Substitutions in a nanobody against tartrate dehydratase subunit alpha

Our target is tartrate dehydratase subunit alpha from Paenibacillaceae: MDDLLNRLPRDKHDFERVNDLKKLDKEELILLIPNLLMWLQDINWPIAIEISKLLLTIPEEVIPYVKDVLQGDDDIWKEWYLRYFVMHLPIELRQQLQEQIQRIAYKPTKGEKIEEVHITARELLGN

We start from this nanobody, with each chain numbered sequentially: QVQLVESGGGLVQPGRSLRLSCAASGYTLFFPRMAWYRQAPGKQRELVASIFNTGSTNYADSVKGRFTISRDNGKNTVYLQMNSLKPEDTAVYYCNVLSDRYWGQGTQVTVSS

Backbone model:
């Protein structure tokens, strides 16, 4: 476990370590999902897109985390997960998040409107 | 890979209090949401309370004002403070993380004269 944690990026520009994470097997990468997702809370980081690509290699294991985030109140986090993870999911897997996406698209909170999460959700629904 | 261990259940008289704990073990994990559910005999499992990493909480109407959910992120532990217990609160209480992916084995709460 500690060896896996030492492979995480050291800062927002650590593309070398993100590339090294691509060498992990899926079981190892699954163990790092929580750490990788916490990193994406600030999506202005240059490595954030590469991390989202890593998570897309194990999408079924990530979906439960995303579902929980979409039900919460961190609207910046929601916007980035919809745009950089959910929008790239295969359609059949995206359906597991359909209820959450529909709620945001048509019954957004004030914070979701400010962060334009509802616009991204409508885009996912083909509006 | 996540194991949840509930504790704190028991037999108590109506009007008394209990505090449930659930510790997630194994990996040091971050959970966006942690929750307590309960299942009374012959009934479907129902949400009791949930808490998000931001501190936001939700409660079933039947427990509002009596139960308080809290979490310690450093210990990956979620708590349920249950005050003013009623016989209707009798159930097995389950801890849940990652939507419906991981569940504890449950802890029995019995409220009876």
């Amino acid at each position: 476990m500690d060896d896996l944690l030492n492979r995480l990026p050291r800062d927002k520009h650590d593309f070398e370590r993100v590339n090294d994470l691509k060498k992990l097997d899926k079981e190892e990468l699954i163990l790092l999902i929580p750490n990788l997702l916490m990193w994406l809370q600030d999506i202005n980081w240059p490595i954030a897109i590469e991390i989202s690509k890593l998570l897309l290699t194990i999408p079924e294991e990530v979906i439960p985390y995303v579902k929980d985030v979409l039900q919460g109140d961190d609207d910046i986090w929601k916007e980035w997960y919809l745009r950089y993870f959910v929008m790239h999911l295969p359609i059949e897997l995206r359906q597991q998040l359909q209820e959450q996406i529909q709620r945001i698209a048509y019954k957004p909170t004030k914070g979701e409107k400010i962060e334009e999460v509802h616009i991204t959700a409508r885009e996912l629904l083909g509006n | 890979q996540v194991q949840l261990v509930e504790s704190g259940g028991g037999l108590v008289q109506p009007g008394r209090s209990l505090r449930l704990s659930c510790a997630a073990s194994g990996y040091t994990l971050f959970f966006p949401r942690m929750a307590w559910y309960r299942q009374a005999p012959g009934k479907q499992r129902e949400l009791v309370a949930s808490i998000f990493n931001t501190g936001s909480t939700n409660y079933a109407d039947s427990v509002k004002g009596r139960f308080t959910i809290s979490r310690d992120n450093g210990k990956n532990t979620v708590y349920l403070q249950m005050n003013s217990l009623k016989p209707e609160d009798t159930a097995v209480y389950y801890c849940n993380v990652l939507s419906d992916r991981y569940w504890g084995q449950g802890t029995q709460v019995t409220v009876s004269s």

Nobody has measured binding here; every structure and outcome is a computed prediction.

We begin with T54R/S56D in the nanobody's CDR2, where Thr54 and Ser56 both hydrogen-bond to the target's Asp73. The pair is expected to reduce affinity sharply. No reliable bound structure emerges, so we cannot tell which substitution is responsible, and we keep the starting sequence.

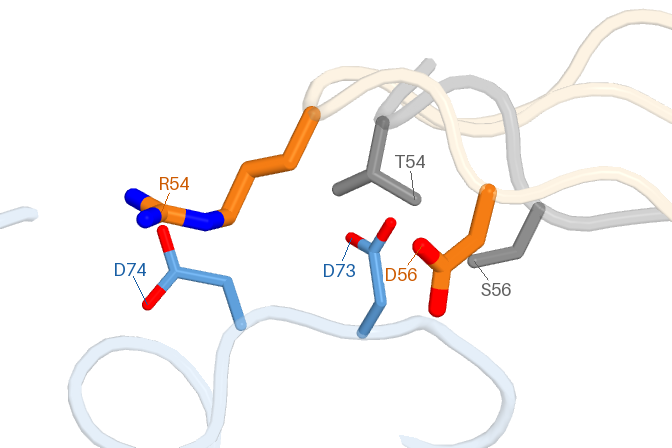
T54R/S56D beside target Asp73 and Asp74, with old side chains gray, new ones orange and target residues blue. The close-ups each come from a single predicted structure, whose polar contacts are dashed; a bond that most other predictions lack is treated as absent in the text.

Next comes Y27W/T54N/S99H. The binder's Tyr27 rests against target Met1 and Leu31, its Thr54 bonds to target Asp73, and its Ser99 hydrogen-bonds to the target's Asp68 and Pro64 backbone. This design is expected to reduce affinity. Its placement is uncertain, though histidine may fit poorly where the small serine donates and accepts hydrogen bonds.

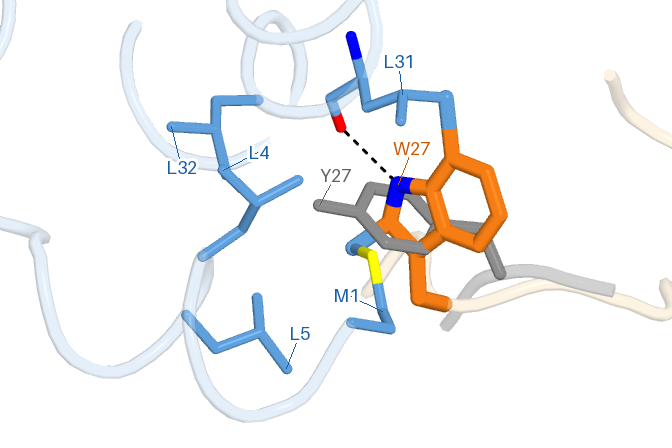
Y27W near target Met1, Leu5 and Leu31.

F30V/R101W replaces a CDR1 phenylalanine lying against the target's Met38 and Trp77, and a CDR3 arginine forming a salt bridge with its Glu61. We expect a large reduction in affinity. There is no trustworthy complex to inspect; lost aromatic packing, a lost charge pair, or both could be the cause.

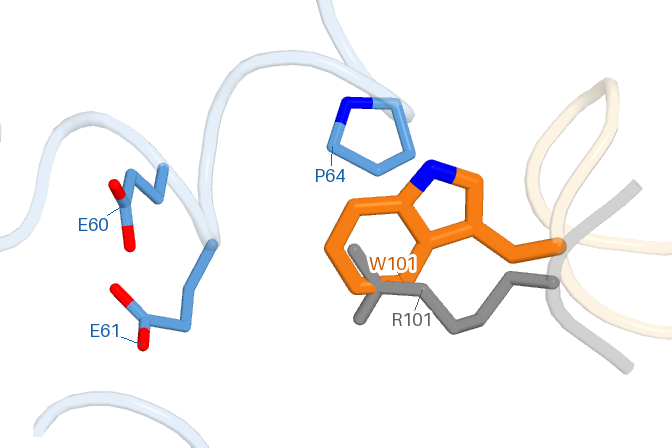
R101W near target Glu60, Glu61 and Pro64.

Now take F52L/L98Y/R101S. The binder's Phe52 covers target Gln71 and Gly72, while its Leu98 meets target Tyr65 and its Arg101 pairs with target Glu61. Together, the substitutions are expected to reduce affinity greatly. The binding geometry is unresolved, but one possibility is that tyrosine needs more room than binder position 98 offers.

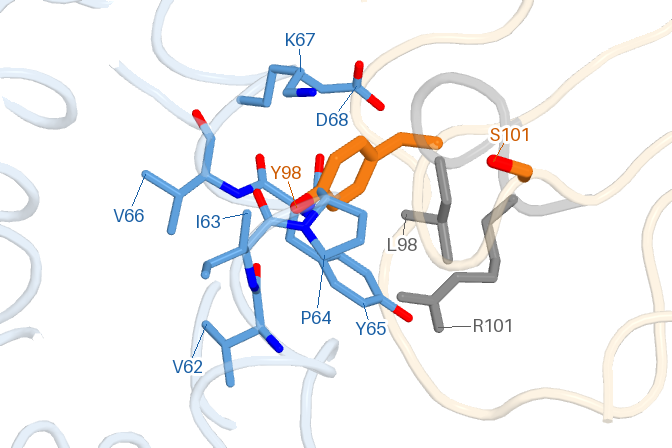
L98Y/R101S laid onto the earlier design's pose, near target Pro64, Tyr65 and Asp68.

L29M/P32F/R33M lies wholly in CDR1. Here Leu29 grazes the target's Pro34, Pro32 sits against the target's Asp68 and Val69, and Arg33 leans on that same aspartate. Affinity is expected to be much reduced, and no dependable arrangement appears. Exchanging a compact, rigid proline for phenylalanine could reshape the loop, although that change is not tested alone.

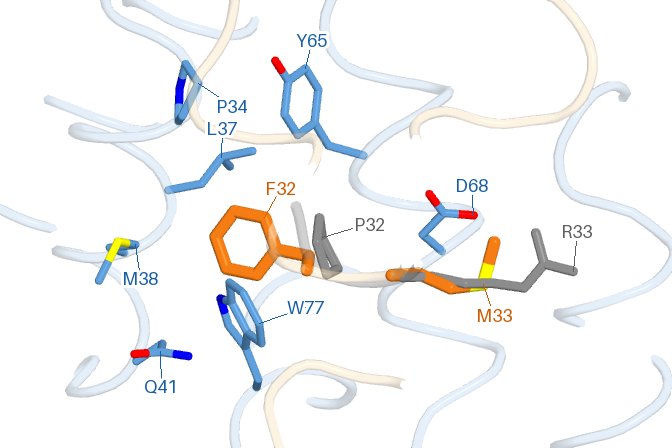
P32F/R33M overlaid on the earlier design's pose, near target Leu37, Asp68 and Trp77.

With F52L/L98I, we change the binder's ring over target Gln71 and Gly72, and its leucine against target Tyr65. These substitutions are expected to reduce affinity substantially. The nanobody has no convincing placement. Both designs containing Leu52 fare poorly, hinting that a flat ring suits the surface around the target's glycine.

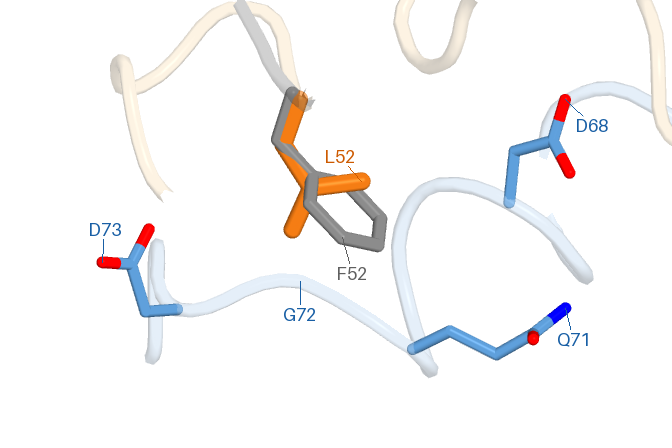
F52L laid onto the earlier design's pose, near target Gln71, Gly72 and Asp73.

What about P32L/F52M? It removes the binder's proline beside target Asp68 and Val69, along with that same phenylalanine. The expected result is a steep reduction in affinity. The new contacts cannot be read reliably, but both replacements are hydrophobic, so shape or rigidity probably matters at one or both sites.

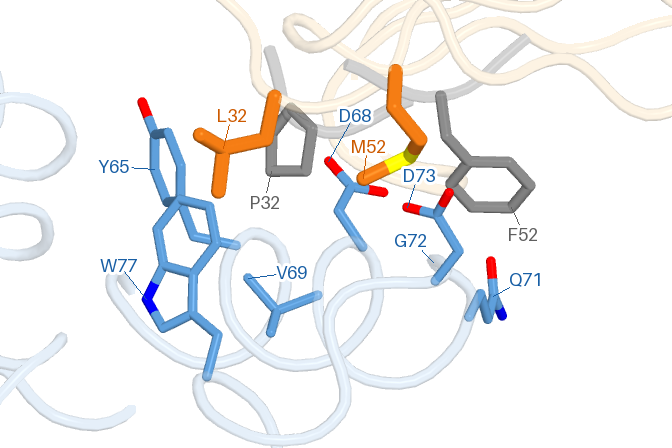
P32L/F52M near target Asp68, Val69, Gln71 and Gly72.

R33I/S56Y changes the binder's arginine against target Asp68 and its serine bonded to target Asp73. This is expected to reduce affinity considerably. With the complex uncertain, we can only suggest that isoleucine is a poorer neighbour for an aspartate, or that tyrosine is too bulky.

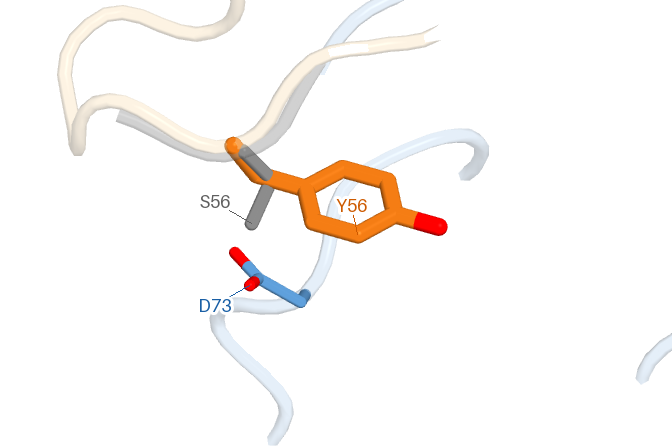
S56Y overlaid on the earlier design's pose, beside target Asp73.

In CDR3, L98M/S99L/R101T replaces the residues that respectively touch the target's Tyr65, hydrogen-bond to its Pro64 and Asp68, and pair with its Glu61. We expect this to reduce affinity severely. No clear binding mode results. Leucine cannot reproduce the hydrogen bonding of a serine hydroxyl, which may be part of the cost.

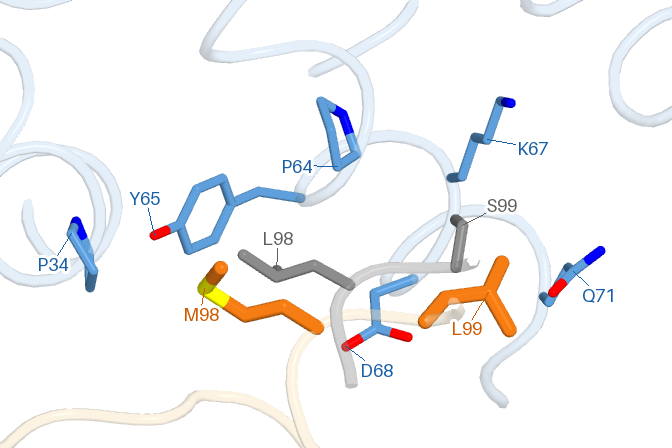
L98M/S99L near target Pro64, Tyr65 and Asp68.

In Y27I/N53F, the outgoing tyrosine contacts the target's Met1 and Leu31, while the asparagine only brushes its Gln41 and Trp77. The design is expected to reduce affinity by a wide margin. Its structure is too uncertain to explain why, though a phenyl ring at binder position 53 might crowd the interface.

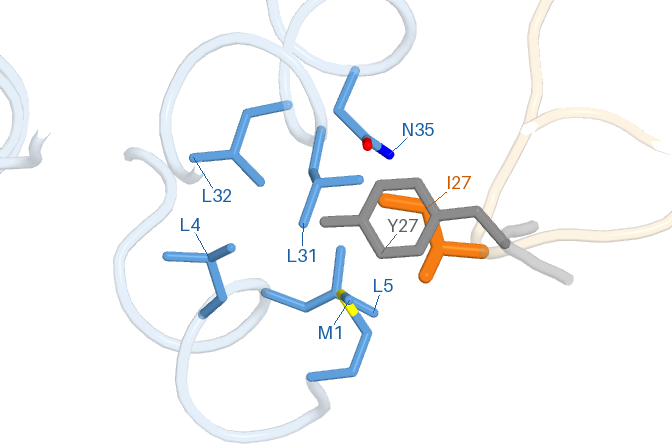
Y27I near target Met1, Leu5 and Leu31.

Still working from the starting sequence, we come to S56E/L98V. The binder's Ser56 hydrogen-bonds to target Asp73, and its Leu98 lies against target Tyr65. This pair is expected to enhance affinity, giving us a new best design so far.

The binder's Val98 touches both Pro64 and Tyr65 of the target, and its backbone hydrogen-bonds to target Asp68. Binder Pro32 and Ser99 gain packing against target Trp77 and Pro64, respectively. Perhaps the shorter valine lets CDR3 settle closer. Binder Glu56 rests against target Asp73 despite their like charges, so it may simply be tolerated. We carry both substitutions forward.

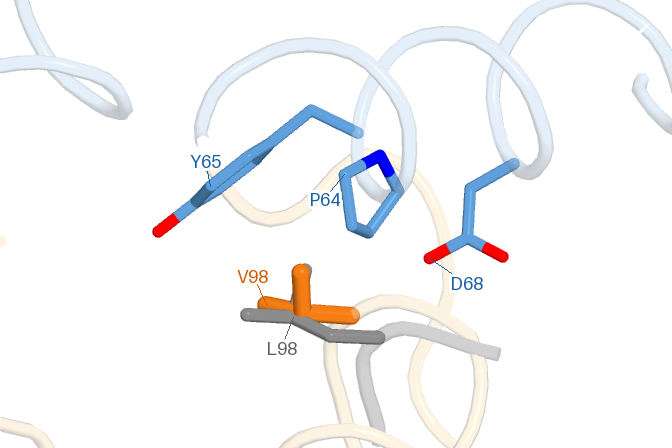
L98V beside target Pro64, Tyr65 and Asp68.

On that background, T28K/S99T alters a binder threonine that skims target Asn35 and the serine bonded to target Pro64 and Asp68. It is expected to reduce affinity sharply relative to the best design so far. No credible complex emerges, and since threonine retains a hydroxyl, the old contacts offer no simple explanation.

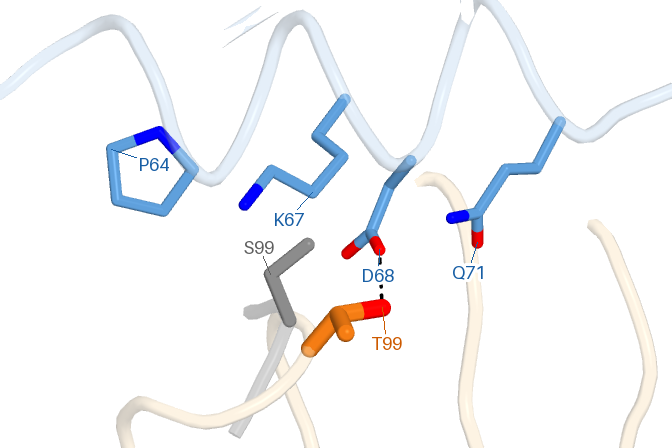
S99T near target Pro64, Lys67, Asp68 and Gln71.

T28L/F31L/S99K changes those same positions plus the binder's Phe31, which lies against target Tyr65. A large reduction in affinity is expected. The nanobody's position is unclear, but a long lysine may be unable to reproduce serine's close hydrogen bonding, even with an aspartate nearby.

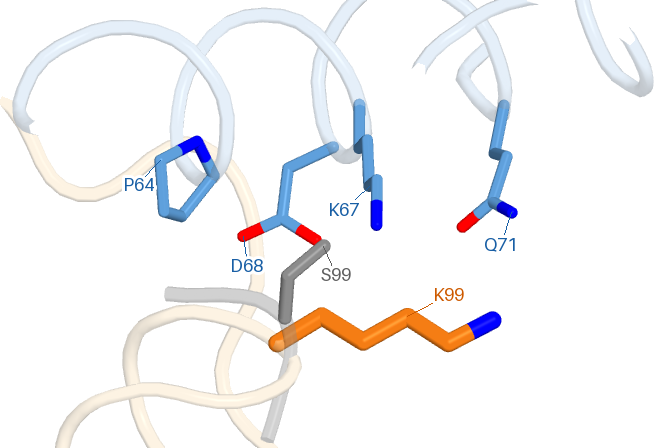
S99K near target Pro64, Lys67, Asp68 and Gln71.

Consider T28K/R101V. The binder's Thr28 makes only glancing contact with target Asn35, and its Arg101 now just grazes target Glu60, Glu61 and Pro64. The combination is expected to reduce affinity greatly, with no reliable bound structure. Such light contacts explain little, although the arginine's attraction to the nearby glutamates might matter.

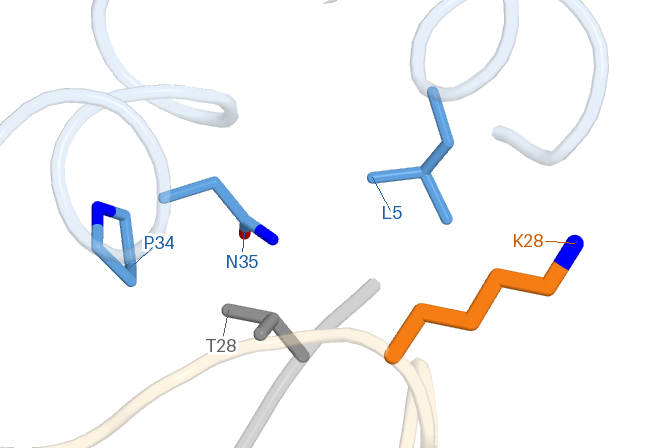
T28K near target Leu5, Pro34 and Asn35.

Y27L/R33L/V98W replaces the binder's tyrosine against target Met1, Leu5 and Leu31, its arginine against target Asp68, and its valine on target Pro64 and Tyr65. We expect strongly reduced affinity. The geometry is doubtful, but tryptophan could overfill the valine's site, and leucine removes a positive charge beside the aspartate.

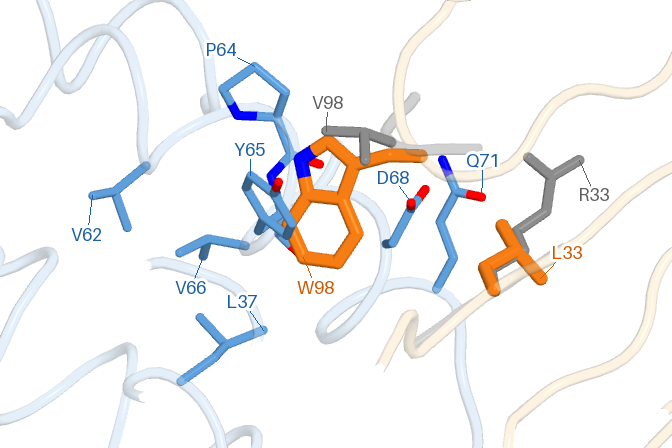
R33L/V98W laid onto the earlier design's pose, near target Pro64, Tyr65 and Asp68.

Then we have T28K/T54K, exchanging the binder's threonine at the edge of target Asn35 and the one hydrogen-bonded to target Asp73. These lysines are expected to enhance affinity, and both join the best design so far.

The binder's Lys28 lies along target Leu5 and Leu8 and makes a backbone hydrogen bond to target Asn35. Its Lys54 contacts target Asp73 and Asp74, bonding to the first through its backbone and forming a salt bridge with the second. The binder's Gly55 backbone also bonds to target Asp73, and its Leu29 and Asn53 gain contact with target Leu5 and Trp77, respectively. Meanwhile, binder Tyr27 leaves target Met1, and binder Ser99 loses its packing against target Pro64.

A positive charge plausibly suits this acidic loop. Still, neither lysine is tested alone, and the earlier design with Arg54 fares poorly, so side-chain shape or the accompanying substitution probably matters too.

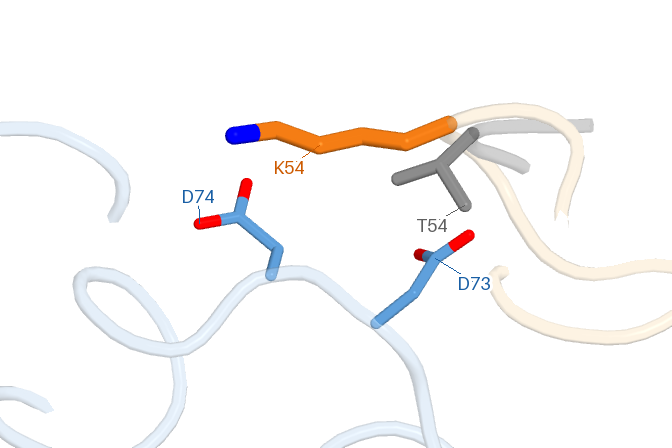
T54K beside target Asp73 and Asp74.

From there, N53F/K54T replaces the binder's asparagine, now against target Trp77, and its lysine on target Asp73 and Asp74. This is expected to reduce affinity markedly, and it leaves the binding mode unsettled. Losing the salt bridge may contribute, and Phe53 is again part of a poor design.

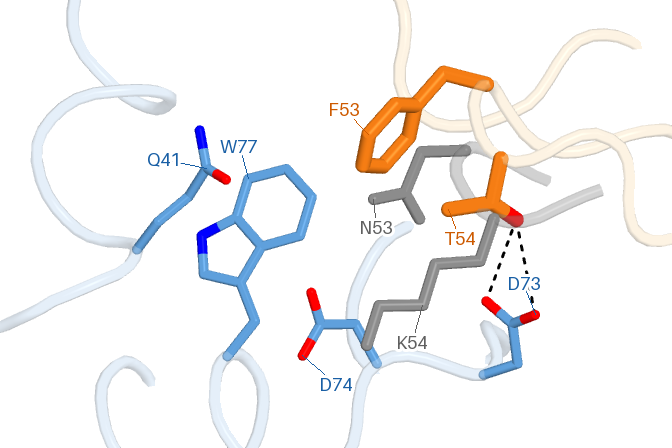
N53F/K54T near target Gln41, Asp73, Asp74 and Trp77.

In Y27M/F31L/S99T, the binder's outgoing tyrosine touches target Leu5, its phenylalanine meets target Pro34 and Tyr65, and its serine bonds to target Pro64 and Asp68. We expect this design to enhance affinity, so all three substitutions pass into the best design so far.

The binder's Met27 stays on target Leu5, while its Leu31 has no persistent target contact. Its Thr99 keeps the hydrogen bonding to target Asp68 but not to Pro64. Binder Val2 now touches target Pro34, binder Phe30 gains a backbone-to-backbone hydrogen bond with that proline, and binder Lys28 trades target Leu8 for Met38. The binder's Leu29 and Pro32 lose contact with target Leu5 and Leu37, respectively.

CDR1 may be settling into a better fit. Notice that F31L and S99T each appear in earlier, poorer designs, so a combination's outcome need not apply to each of its members.

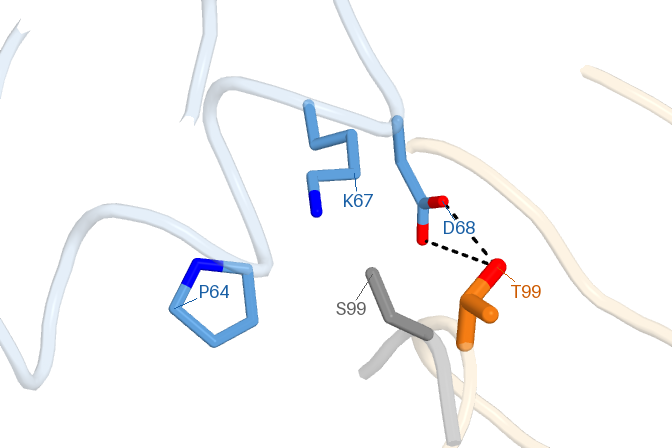
S99T near target Pro64, Lys67 and Asp68.

Now consider F30A/N53I. The binder's Phe30 nestles among target Leu37, Met38, Gln41, Val69, Trp77 and Tyr81, and its Asn53 touches that same tryptophan. The pair is expected to reduce affinity greatly, and we keep neither substitution.

Binder Ala30 retains the backbone bond to target Pro34, but its packing reaches only target Leu37 and Met38. Binder Ile53 still meets target Trp77 and adds a backbone bond to target Asp73, while binder Gln1 gains one to the target's Leu31 backbone. The likeliest cost is the largely hydrophobic pocket left unfilled by alanine, although the two substitutions are not separated.

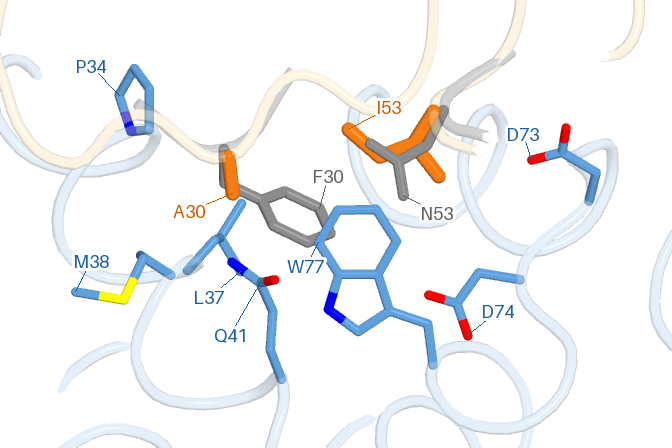
F30A/N53I near target Leu37, Met38, Gln41 and Trp77.

The best design overall therefore carries Y27M/T28K/F31L/T54K/S56E/L98V/S99T. Its interface is confidently predicted, and these substitutions together are expected to enhance affinity greatly over the start.

Here is its sequence: QVQLVESGGGLVQPGRSLRLSCAASGMKLFLPRMAWYRQAPGKQRELVASIFNKGETNYADSVKGRFTISRDNGKNTVYLQMNSLKPEDTAVYYCNVVTDRYWGQGTQVTVSS

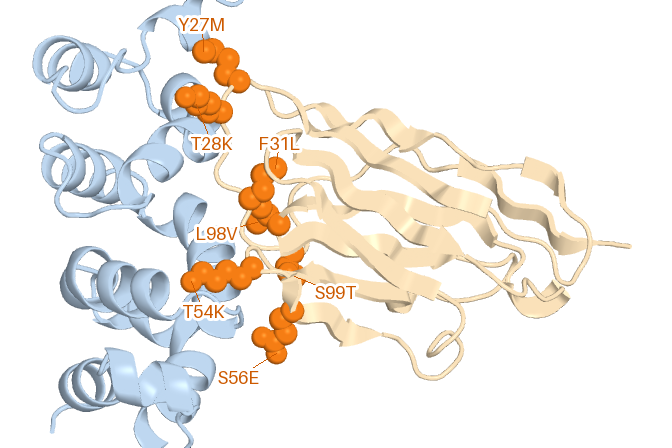
The final complex, with the target pale blue, the binder pale orange and side chains that differ from the start as orange spheres.

So what does this target want from a binder? In CDR1, the predictions favor a large aromatic side chain at position 30, filling the pocket around target Met38 and Trp77. They retain compact Pro32 and positive Arg33 beside target Asp68, with flexible Met27 and Lys28 reaching target Leu5 and Met38.

In CDR2, they favor the flat ring of Phe52 over target Gly72, a small polar Asn53, and Lys54 beside the target's Asp73 and Asp74. In the final complex, binder residues 54 to 56 hold target Asp73 through backbone hydrogen bonds, and the lysine's salt bridge is no longer evident, so loop shape may matter as much as charge.

In CDR3, they favor a small hydrophobic Val98 against target Pro64 and Tyr65, a small hydroxyl-bearing residue at 99 for target Asp68, and Arg101 near target Glu61. The binder's Tyr102 adds packing and hydrogen bonding with target Tyr65.

The predictions disfavor designs that shrink binder Phe30, replace its Pro32 or Phe52, remove its arginines at 33 or 101, or put bulky side chains at 53, 98 or 99. Because every design changes several residues at once, each of these preferences remains an inference from combinations.